Changes to a minibinder against a cation:proton antiporter regulatory subunit

The target was the cation:proton antiporter regulatory subunit from an Actinomycetota bacterium.

Target sequence: MTSEIEETQLPGVGVRYSFSTSSDTHVSVLHHHSGRHELFVGDPDDPDASQLVLEFDDEDSRVLAEMLGASKVIREIDRLQQSVAGLSIEWLRVPAGAPAVGRSIGELEIRSTTGVTVVAALRHGEALPVPGPEFAIEHGDTFVIMGRPEAIRRADALLRG

Starting binder sequence: SLSEDEMLLAILEVIVTEIAAFYKEEGEVDEKKLDKILKEMKEAKNYKEGLKVYEKLIKLINQ

Here is the predicted structure of the unmutated complex.
């Protein structure tokens, strides 16, 4: 079935996300702190041979996502990601083993505990706007949240550990 | 089940509401203008109309 996305922090560089396709090809994307992204593809017959296939920015990422079949909802949410003075919209993916897994939005009291508003939940490439308190959190869910930077950090800790 | 347009409009309404609430609390923008934006957002019939309201809000807070 679908491989789990592995997330690796690379201090001073950024964050790397990786998975293996159903045909055992290793794919990874490095998100640089600078906003530059790099896509790597490994050879299934040579796991040590990883090749940089594409360098791209956020705008290119939106086009690529559309070509790969990302829903219009996901693409439009990403476009609304603008910096308003003092407010951020962030995308937080819930990794396997996170303390939030198996809990509901209501049980965590996300808004009152952190100060963020949950705008949408994304699961298996589909969006659920304004998830209710009964929404049970699963690993691999991505929450689109809005709040001040310090509230975002609190939500990160609550959702990710 | 909501259509894509309905989902986007619902999401946009939440975003506009949160921005307006933030700026009401800060006191730097006329609350009457923010309330008008919120009313327009509730009256938007589709995502395209909602985006126009969102753009008005962004202009208002970035003057």
């Amino acid at each position: 079935m679908t491989s789990e996305i592995e997330e690796t922090q690379l201090p001073g560089v950024g964050v790397r996300y990786s998975f293996s396709t159903s045909s055992d090809t290793h794919v990874s994307v490095l998100h640089h702190h600078s906003g530059r992204h790099e896509l790597f593809v490994g050879d299934p017959d040579d796991p040590d041979a990883s090749q940089l296939v594409l360098e791209f920015d956020d705008e290119d990422s939106r086009v690529l996502a559309e070509m790969l079949g990302a829903s219009k909802v996901i693409r439009e949410i990403d476009r609304l990601q603008q910096s308003v003075a003092g407010l951020s919209i962030e995308w937080l993916r819930v990794p396997a083993g996170a303390p939030a897994v198996g809990r509901s939005i209501g049980e965590l009291e996300i808004r009152s505990t952190t100060g963020v508003t949950v705008v949408a939940a994304l699961r298996h490439g589909e969006a659920l706007p304004v998830p209710g308190p009964e929404f049970a959190i699963e690993h691999g869910d991505t929450f689109v949240i809005m709040g001040r930077p310090e509230a975002i950090r609190r939500a990160d800790a609550l959702l990710r550990g | 089940s909501l259509s894509e347009d309905e989902m986007l409009l619902a999401i946009l309404e939440v975003i506009v509401t949160e921005i307006a609430a933030f700026y009401k609390e800060e006191g730097e923008v006329d609350e009457k203008k923010l309330d008008k934006i919120l009313k327009e957002m509730k009256e938007a019939k589709n995502y395209k109309e909602g985006l126009k309201v969102y753009e008005k809000l962004i202009k208002l807070i970035n003057q």

Every structure here was predicted, and every outcome was computed from the modelled interface rather than measured.

In trial 1, grafting E18H and Y54V onto the starting design greatly loosened its predicted grip. Glu18, in the binder's first helix, had formed a salt bridge with target Arg111, hydrogen-bonded to Thr117 and rested against Met146. Binder Tyr54, in the third helix, had covered target Leu80. The variant could not be placed reliably, so losing the charge and shrinking the aromatic side chain both remained possible causes.

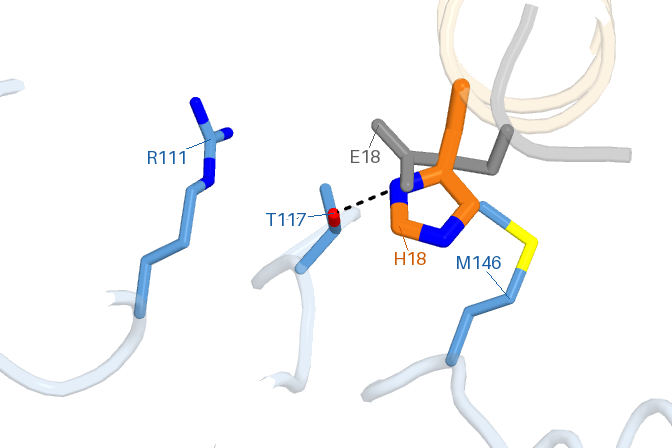
E18H beside target Arg111, Thr117 and Met146, with the old side chain gray, the new one orange and target residues blue. These views use one predicted model apiece and draw its polar contacts as dashes; a bond that most other predictions lack is treated as absent in the text.

Trial 2 combined I15V, E18L, Y54F and I58L, and the outcome was a much less stable predicted complex. Binder Ile15 had sat among target Leu80, Ile89, Val119 and Met146. Valine would probably fill that hydrophobic patch less well, and leucine at 18 could not pair with target Arg111, but there was no trustworthy pose to check either idea.

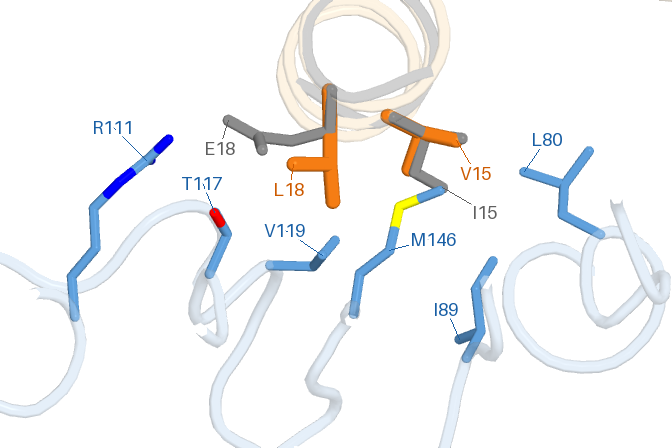
E18L and I15V laid onto the earlier design's pose, near target Leu80, Ile89, Arg111, Thr117, Val119 and Met146.

The E4K, I19F, Y47F and I58L changes of trial 3 seemed to hurt predicted binding. Binder Phe19 reached target Leu87, and binder Leu58 met target Gln82. However, position 4 lost its hydrogen bond to the backbone of target Lys72, and removing the hydroxyl at 47 cost the one to target Glu76. These polar losses may have outweighed the added packing.

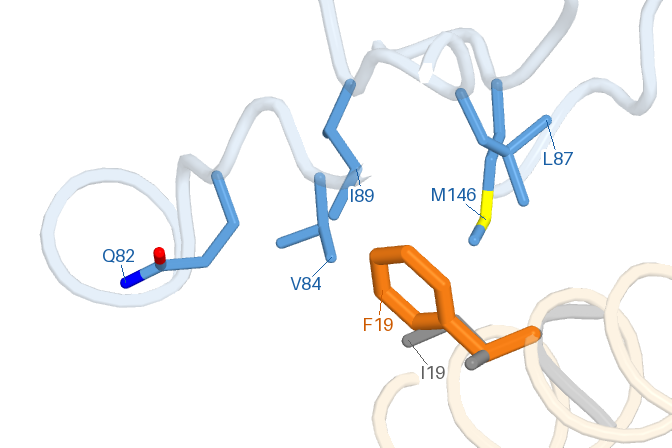
I19F among target Gln82, Val84, Leu87, Ile89 and Met146.

Against the target, the E4D and E13D form in trial 4 was predicted to perform on a par with the current lead, still the starting design. The shorter binder Asp4 stayed on target Val73 but let go of Lys72, while position 13 had no lasting contact either way. Binder Tyr54 also slipped off target Leu80. The hydrogen bond from position 4 therefore looked dispensable.

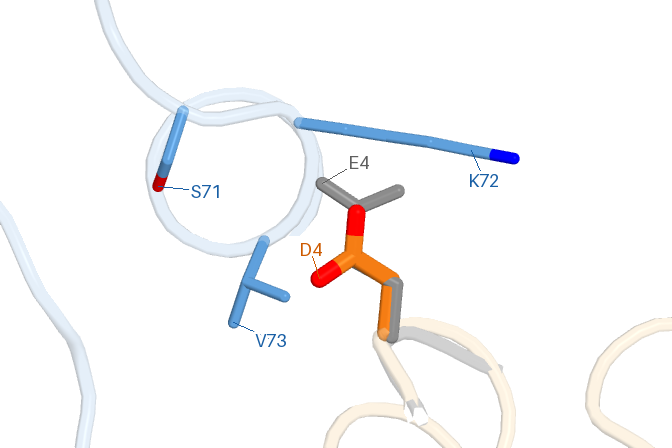
E4D beside target Ser71, Lys72 and Val73.

With M7K and E26K in trial 5, predicted binding went up. Binder Lys7 kept methionine's packing against target Val73 and Pro129, and added a salt bridge to Glu126 and a hydrogen bond to the Ala127 backbone. Lysine suits such a site, having a greasy stem and a charged tip. Position 26 gave up its salt bridge to target Arg148, making Lys7 the likelier source of the gain, though neither change was tested alone. Both were carried forward in the current lead.

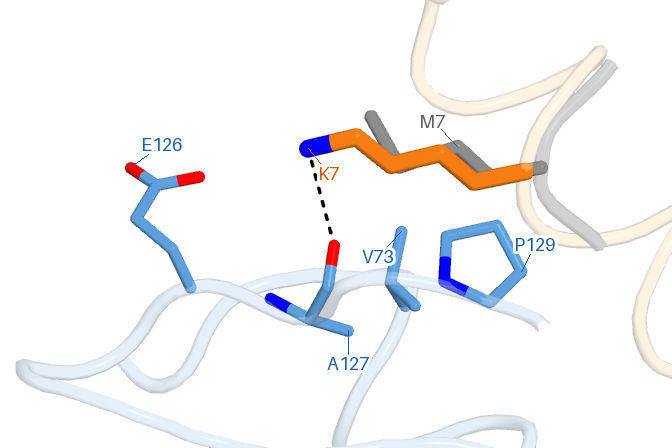
M7K with target Val73, Glu126, Ala127 and Pro129.

Adding V14T and D30S to the current lead in trial 6 left its predicted grip about the same, and neither was kept. Binder Val14 had leaned on target Val130, whereas threonine only grazed it, along with Thr117 and Val119. Position 30, in a binder loop, made no steady contact. The salt bridge from binder Lys7 also disappeared, a reason not to credit the previous gain to that bridge alone.

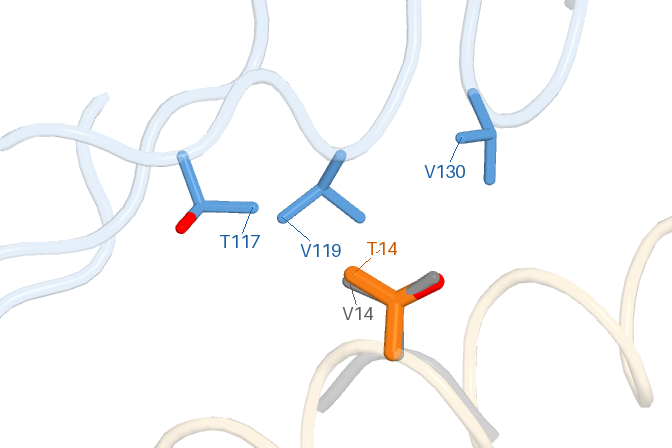
V14T near target Thr117, Val119 and Val130.

The outcome of E25F and L51I in trial 7 was a less stable modelled complex. In the current lead, binder Glu25 paired with target Arg148, the former partner of binder Glu26. Phenylalanine at 25 found no lasting contact, and binder Ile15 came away from target Leu80. Position 51 merely brushed that leucine before and after, so the missing salt bridge was the more plausible cause.

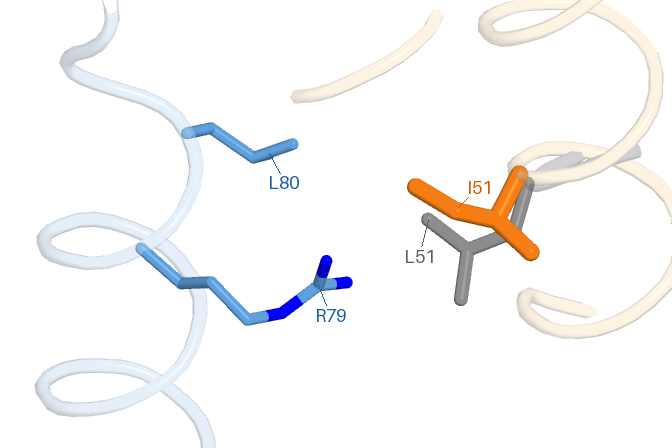
L51I beside target Arg79 and Leu80.

In trial 8, the E18D and Y54F changes appeared to hurt predicted binding badly. Yet binder Asp18 retained target Arg111, Thr117 and Met146, and binder Phe54 touched target Ser83 as well as Leu80. The losses lay elsewhere: binder Ile15 left target Leu80 and Ile89, and binder Tyr23 traded packing on target Val84 for a hydrogen bond to the Ala85 backbone. Perhaps the shorter acid reached its partners only by shifting the helix, although Y54F could also have contributed.

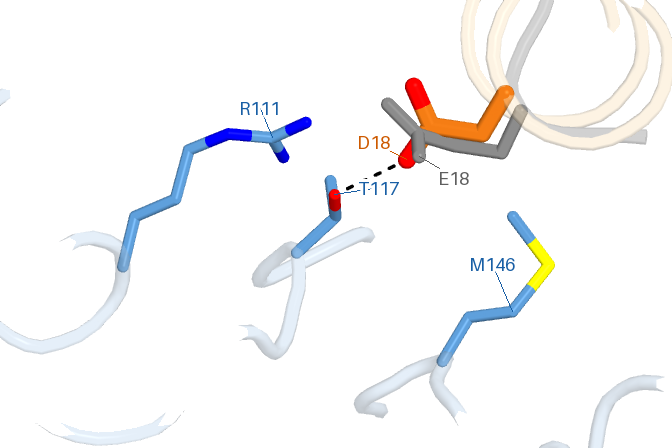
E18D with target Arg111, Thr117 and Met146.

The L2V and E25R form of trial 9 was predicted to perform worse than the current lead. Position 2, in the binder's opening loop, lost only a glancing touch on target Pro129. Arginine at 25 removed the salt bridge to target Arg148 and made no steady contact in its place, again suggesting that an acid was useful there.

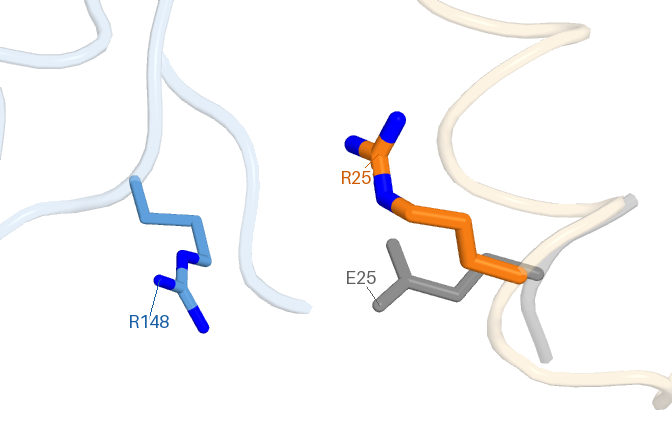
E25R and target Arg148.

For I15M, F22L, Y23W and Y47R in trial 10, computed binding fell sharply. Binder Met15 missed target Ile89, and binder Leu22 held only target Leu87, where the ring had also covered Gly86 and Arg148. Binder Trp23 stayed on target Val84. Arginine at 47 abandoned target Glu76 and put a positive charge beside Lys72. New contacts from binder Glu4 and Asp5 to that lysine apparently could not offset the thinner packing and likely repulsion.

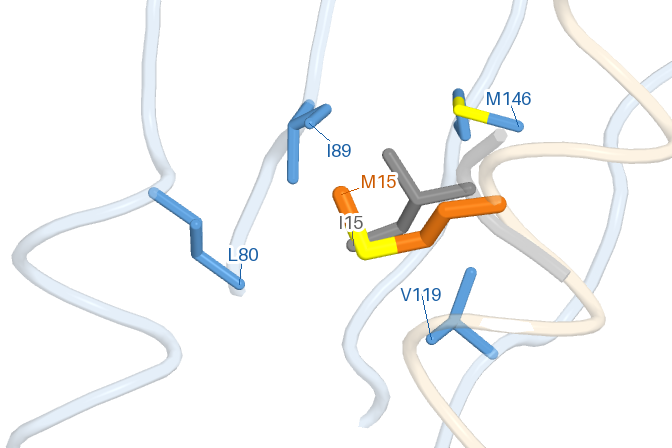
I15M among target Leu80, Ile89, Val119 and Met146.

Grafting K7R and L8E onto the current lead in trial 11 greatly weakened its predicted hold. Despite keeping the charge, binder Arg7 lost target Val73, Glu126 and Ala127, retaining only Pro129. Binder Glu8 hydrogen-bonded to target Ser71 and the Lys72 backbone, giving up leucine's packing on Val73 and Glu76. Binder Ile11 also moved off target Ile77 and Val119, so a charge on this hydrophobic face may have unseated the helix locally.

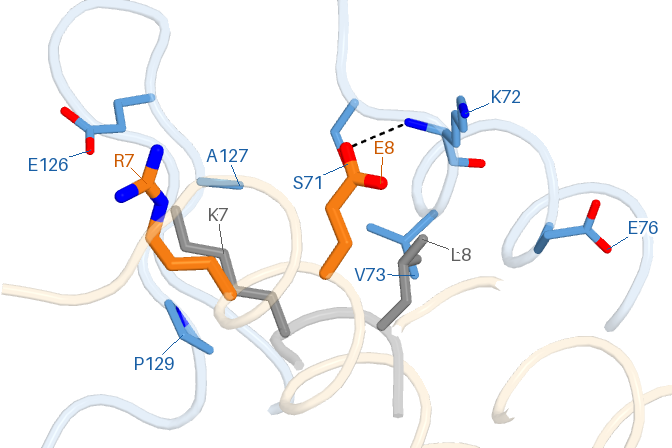
L8E and K7R near target Ser71, Lys72, Val73, Glu76, Glu126, Ala127 and Pro129.

Trial 12 made I11W and F22S, and the predicted result was a severely destabilized complex. Binder Ile11 had nestled among target Ile77, Val119, Ala120 and Pro129. Tryptophan may have been too bulky there, while serine could hardly cover the surface under binder Phe22. No dependable pose emerged to distinguish these explanations.

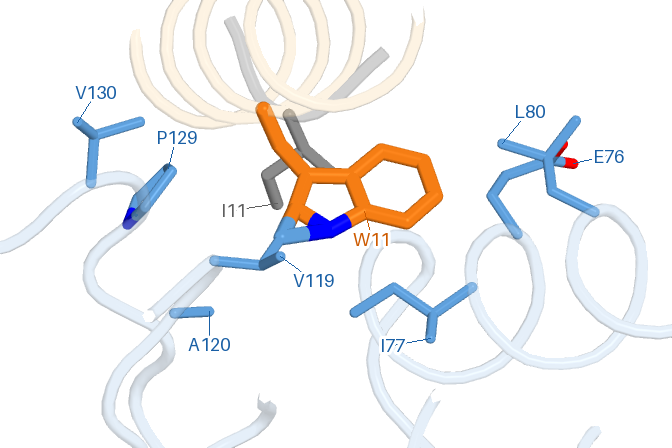
I11W among target Glu76, Ile77, Leu80, Val119, Ala120, Pro129 and Val130.

The E4Y, F22P, E25D and I61L changes in trial 13 seemed very damaging in the prediction, which left the binder's placement uncertain. The old residues had touched the target from Val73 at one end of the site to Val84 and Arg148 at the other. Proline at 22 was a natural suspect, since it removes the ring and tends to disrupt a helix, but its effect was not isolated.

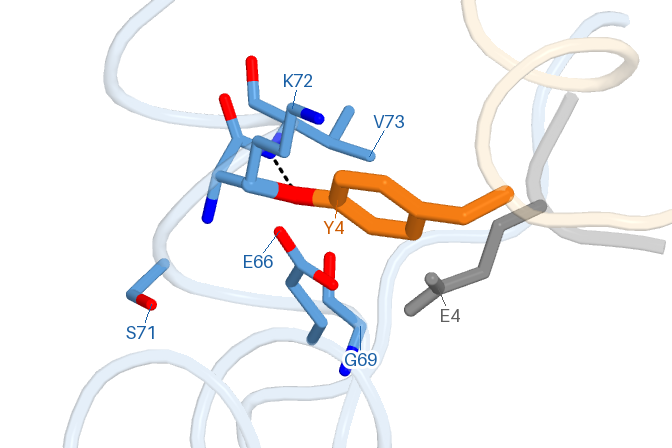
E4Y near target Glu66, Gly69, Ser71, Lys72 and Val73.

In trial 14, the L8F, A10S, Y23H and L51G form fared worse than the current lead in the model. Binder Phe8 lay on target Glu76 and Ile77, leaving Lys72 and Val73, while binder Ser10 stayed on target Pro129. Binder His23 only skimmed target Val84, and binder Lys7 and Tyr47 lost their hydrogen bonds to the target. These scattered losses may have added up, and glycine at 51 could also have weakened the third helix.

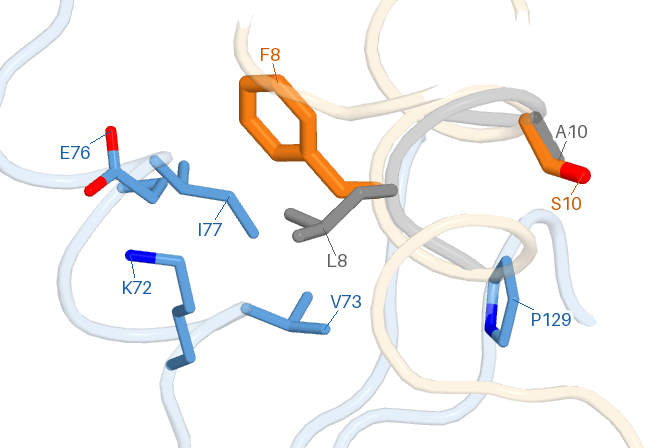
L8F and A10S with target Lys72, Val73, Glu76, Ile77 and Pro129.

With E4D, L12V, L38Y and I61V in trial 15, predicted binding rose. Binder Asp4 and Val12 kept target Val73 and Leu80, respectively. Binder Tyr38, in the second helix, had no steady target contact, and binder Val61 and Leu8 lost target Val84 and Lys72, respectively. Meanwhile, binder Val14 reached target Val119, and binder Tyr54 hydrogen-bonded to the backbone of target Leu80. Smaller side chains may have let the binder settle differently, but the contacts singled out no one change. All four were carried forward.

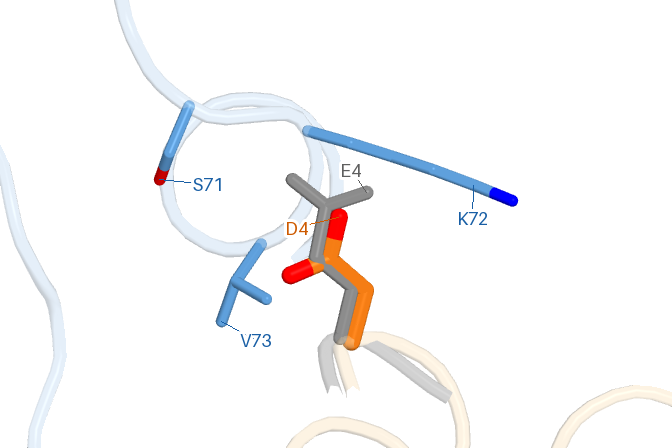
E4D with target Ser71, Lys72 and Val73.

Putting A10R and E55K onto this new lead in trial 16 left its predicted grip essentially unchanged. Binder Arg10 rested on target Pro129 as alanine had, finding no partner for its charge, and position 55 made no lasting contact with either side chain. Neither change was retained.

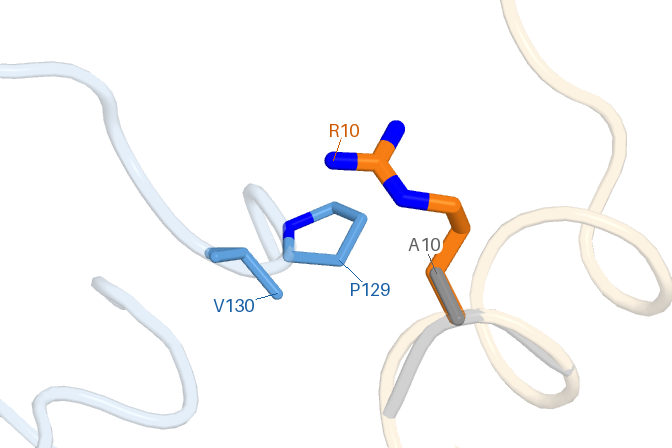
A10R beside target Pro129 and Val130.

The outcome of I11M, E18H, F22M and Y47F in trial 17 was a far less stable predicted complex. Binder Met11 touched more of the target, adding Val73 and Ala120. Binder His18, however, lost the salt bridge to target Arg111 despite still bonding to Thr117, and binder Met22 held only target Leu87. The hydrogen bond from position 47 and the salt bridge from binder Glu25 went too. Extra hydrophobic contact apparently did not compensate.

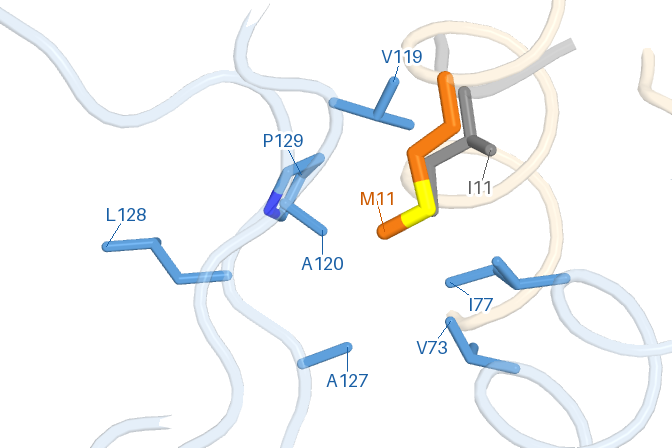
I11M among target Val73, Ile77, Val119, Ala120, Ala127, Leu128 and Pro129.

In trial 18, the K7Y, L8I, E25I and Y47R changes seemed to do great harm to predicted binding. Binder Tyr7 and Ile8 preserved the local packing, but tyrosine lacked lysine's polar links to target Glu126 and Ala127. Binder Ile25 lost target Arg148, and binder Arg47 again left target Glu76 to sit near Lys72. Poorer charge matching was a likely explanation, even though binder Asp5 gained a salt bridge to that lysine.

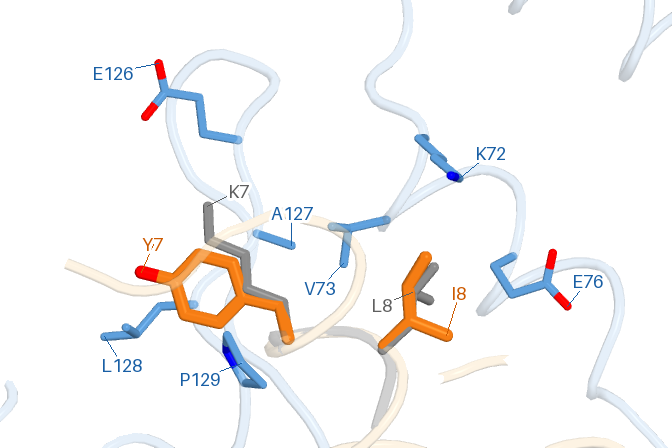
K7Y and L8I near target Lys72, Val73, Glu76, Glu126, Ala127 and Pro129.

The best design overall came from trial 15. It carried E4D, M7K, L12V, E26K, L38Y and I61V, and was predicted to bind far better than the start, with a confidently modelled interface.

Final binder sequence: SLSDDEKLLAIVEVIVTEIAAFYKEKGEVDEKKLDKIYKEMKEAKNYKEGLKVYEKLIKLVNQ

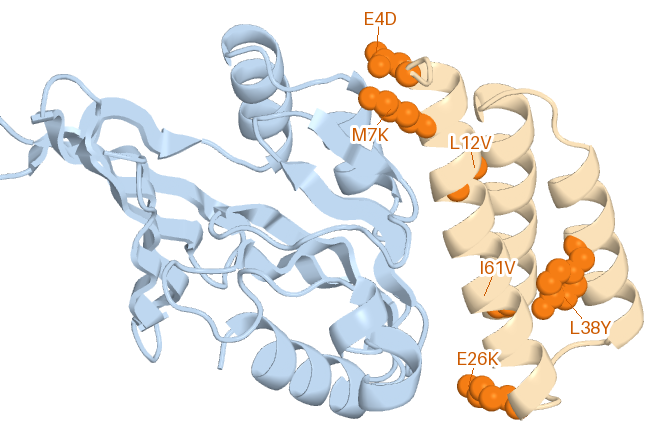
The whole final complex, with the target pale blue, the binder pale orange and side chains that differ from the start as orange spheres.

For this target, the predictions favored a first helix with a hydrophobic face of Leu8, Ile11, Val12, Val14, Ile15 and Ile19, laid across target Val73, Ile77, Leu80, Val84, Ile89, Val119 and Met146. They favored aromatic binder residues around it: Phe22 over target Gly86, Leu87 and Arg148, Tyr23 on target Val84, and Tyr47 and Tyr54 hydrogen-bonding to target Glu76 and the Leu80 backbone. The preferred binder charges were lysine at 7 for target Glu126, glutamate at 18 for target Arg111 and glutamate at 25 for target Arg148. Binder positions 10, 13, 30 and 55 looked more tolerant.

The predictions disfavored designs that replaced binder Glu18, even with aspartate, altered Leu8, Ile11 or Ile15, removed the ring at 22 or the acid at 25, or exchanged Tyr47 for phenylalanine or arginine. Because changes always came in groups, each preference is an inference, best supported at positions 18, 22, 25 and 47, where repeated trials pointed the same way.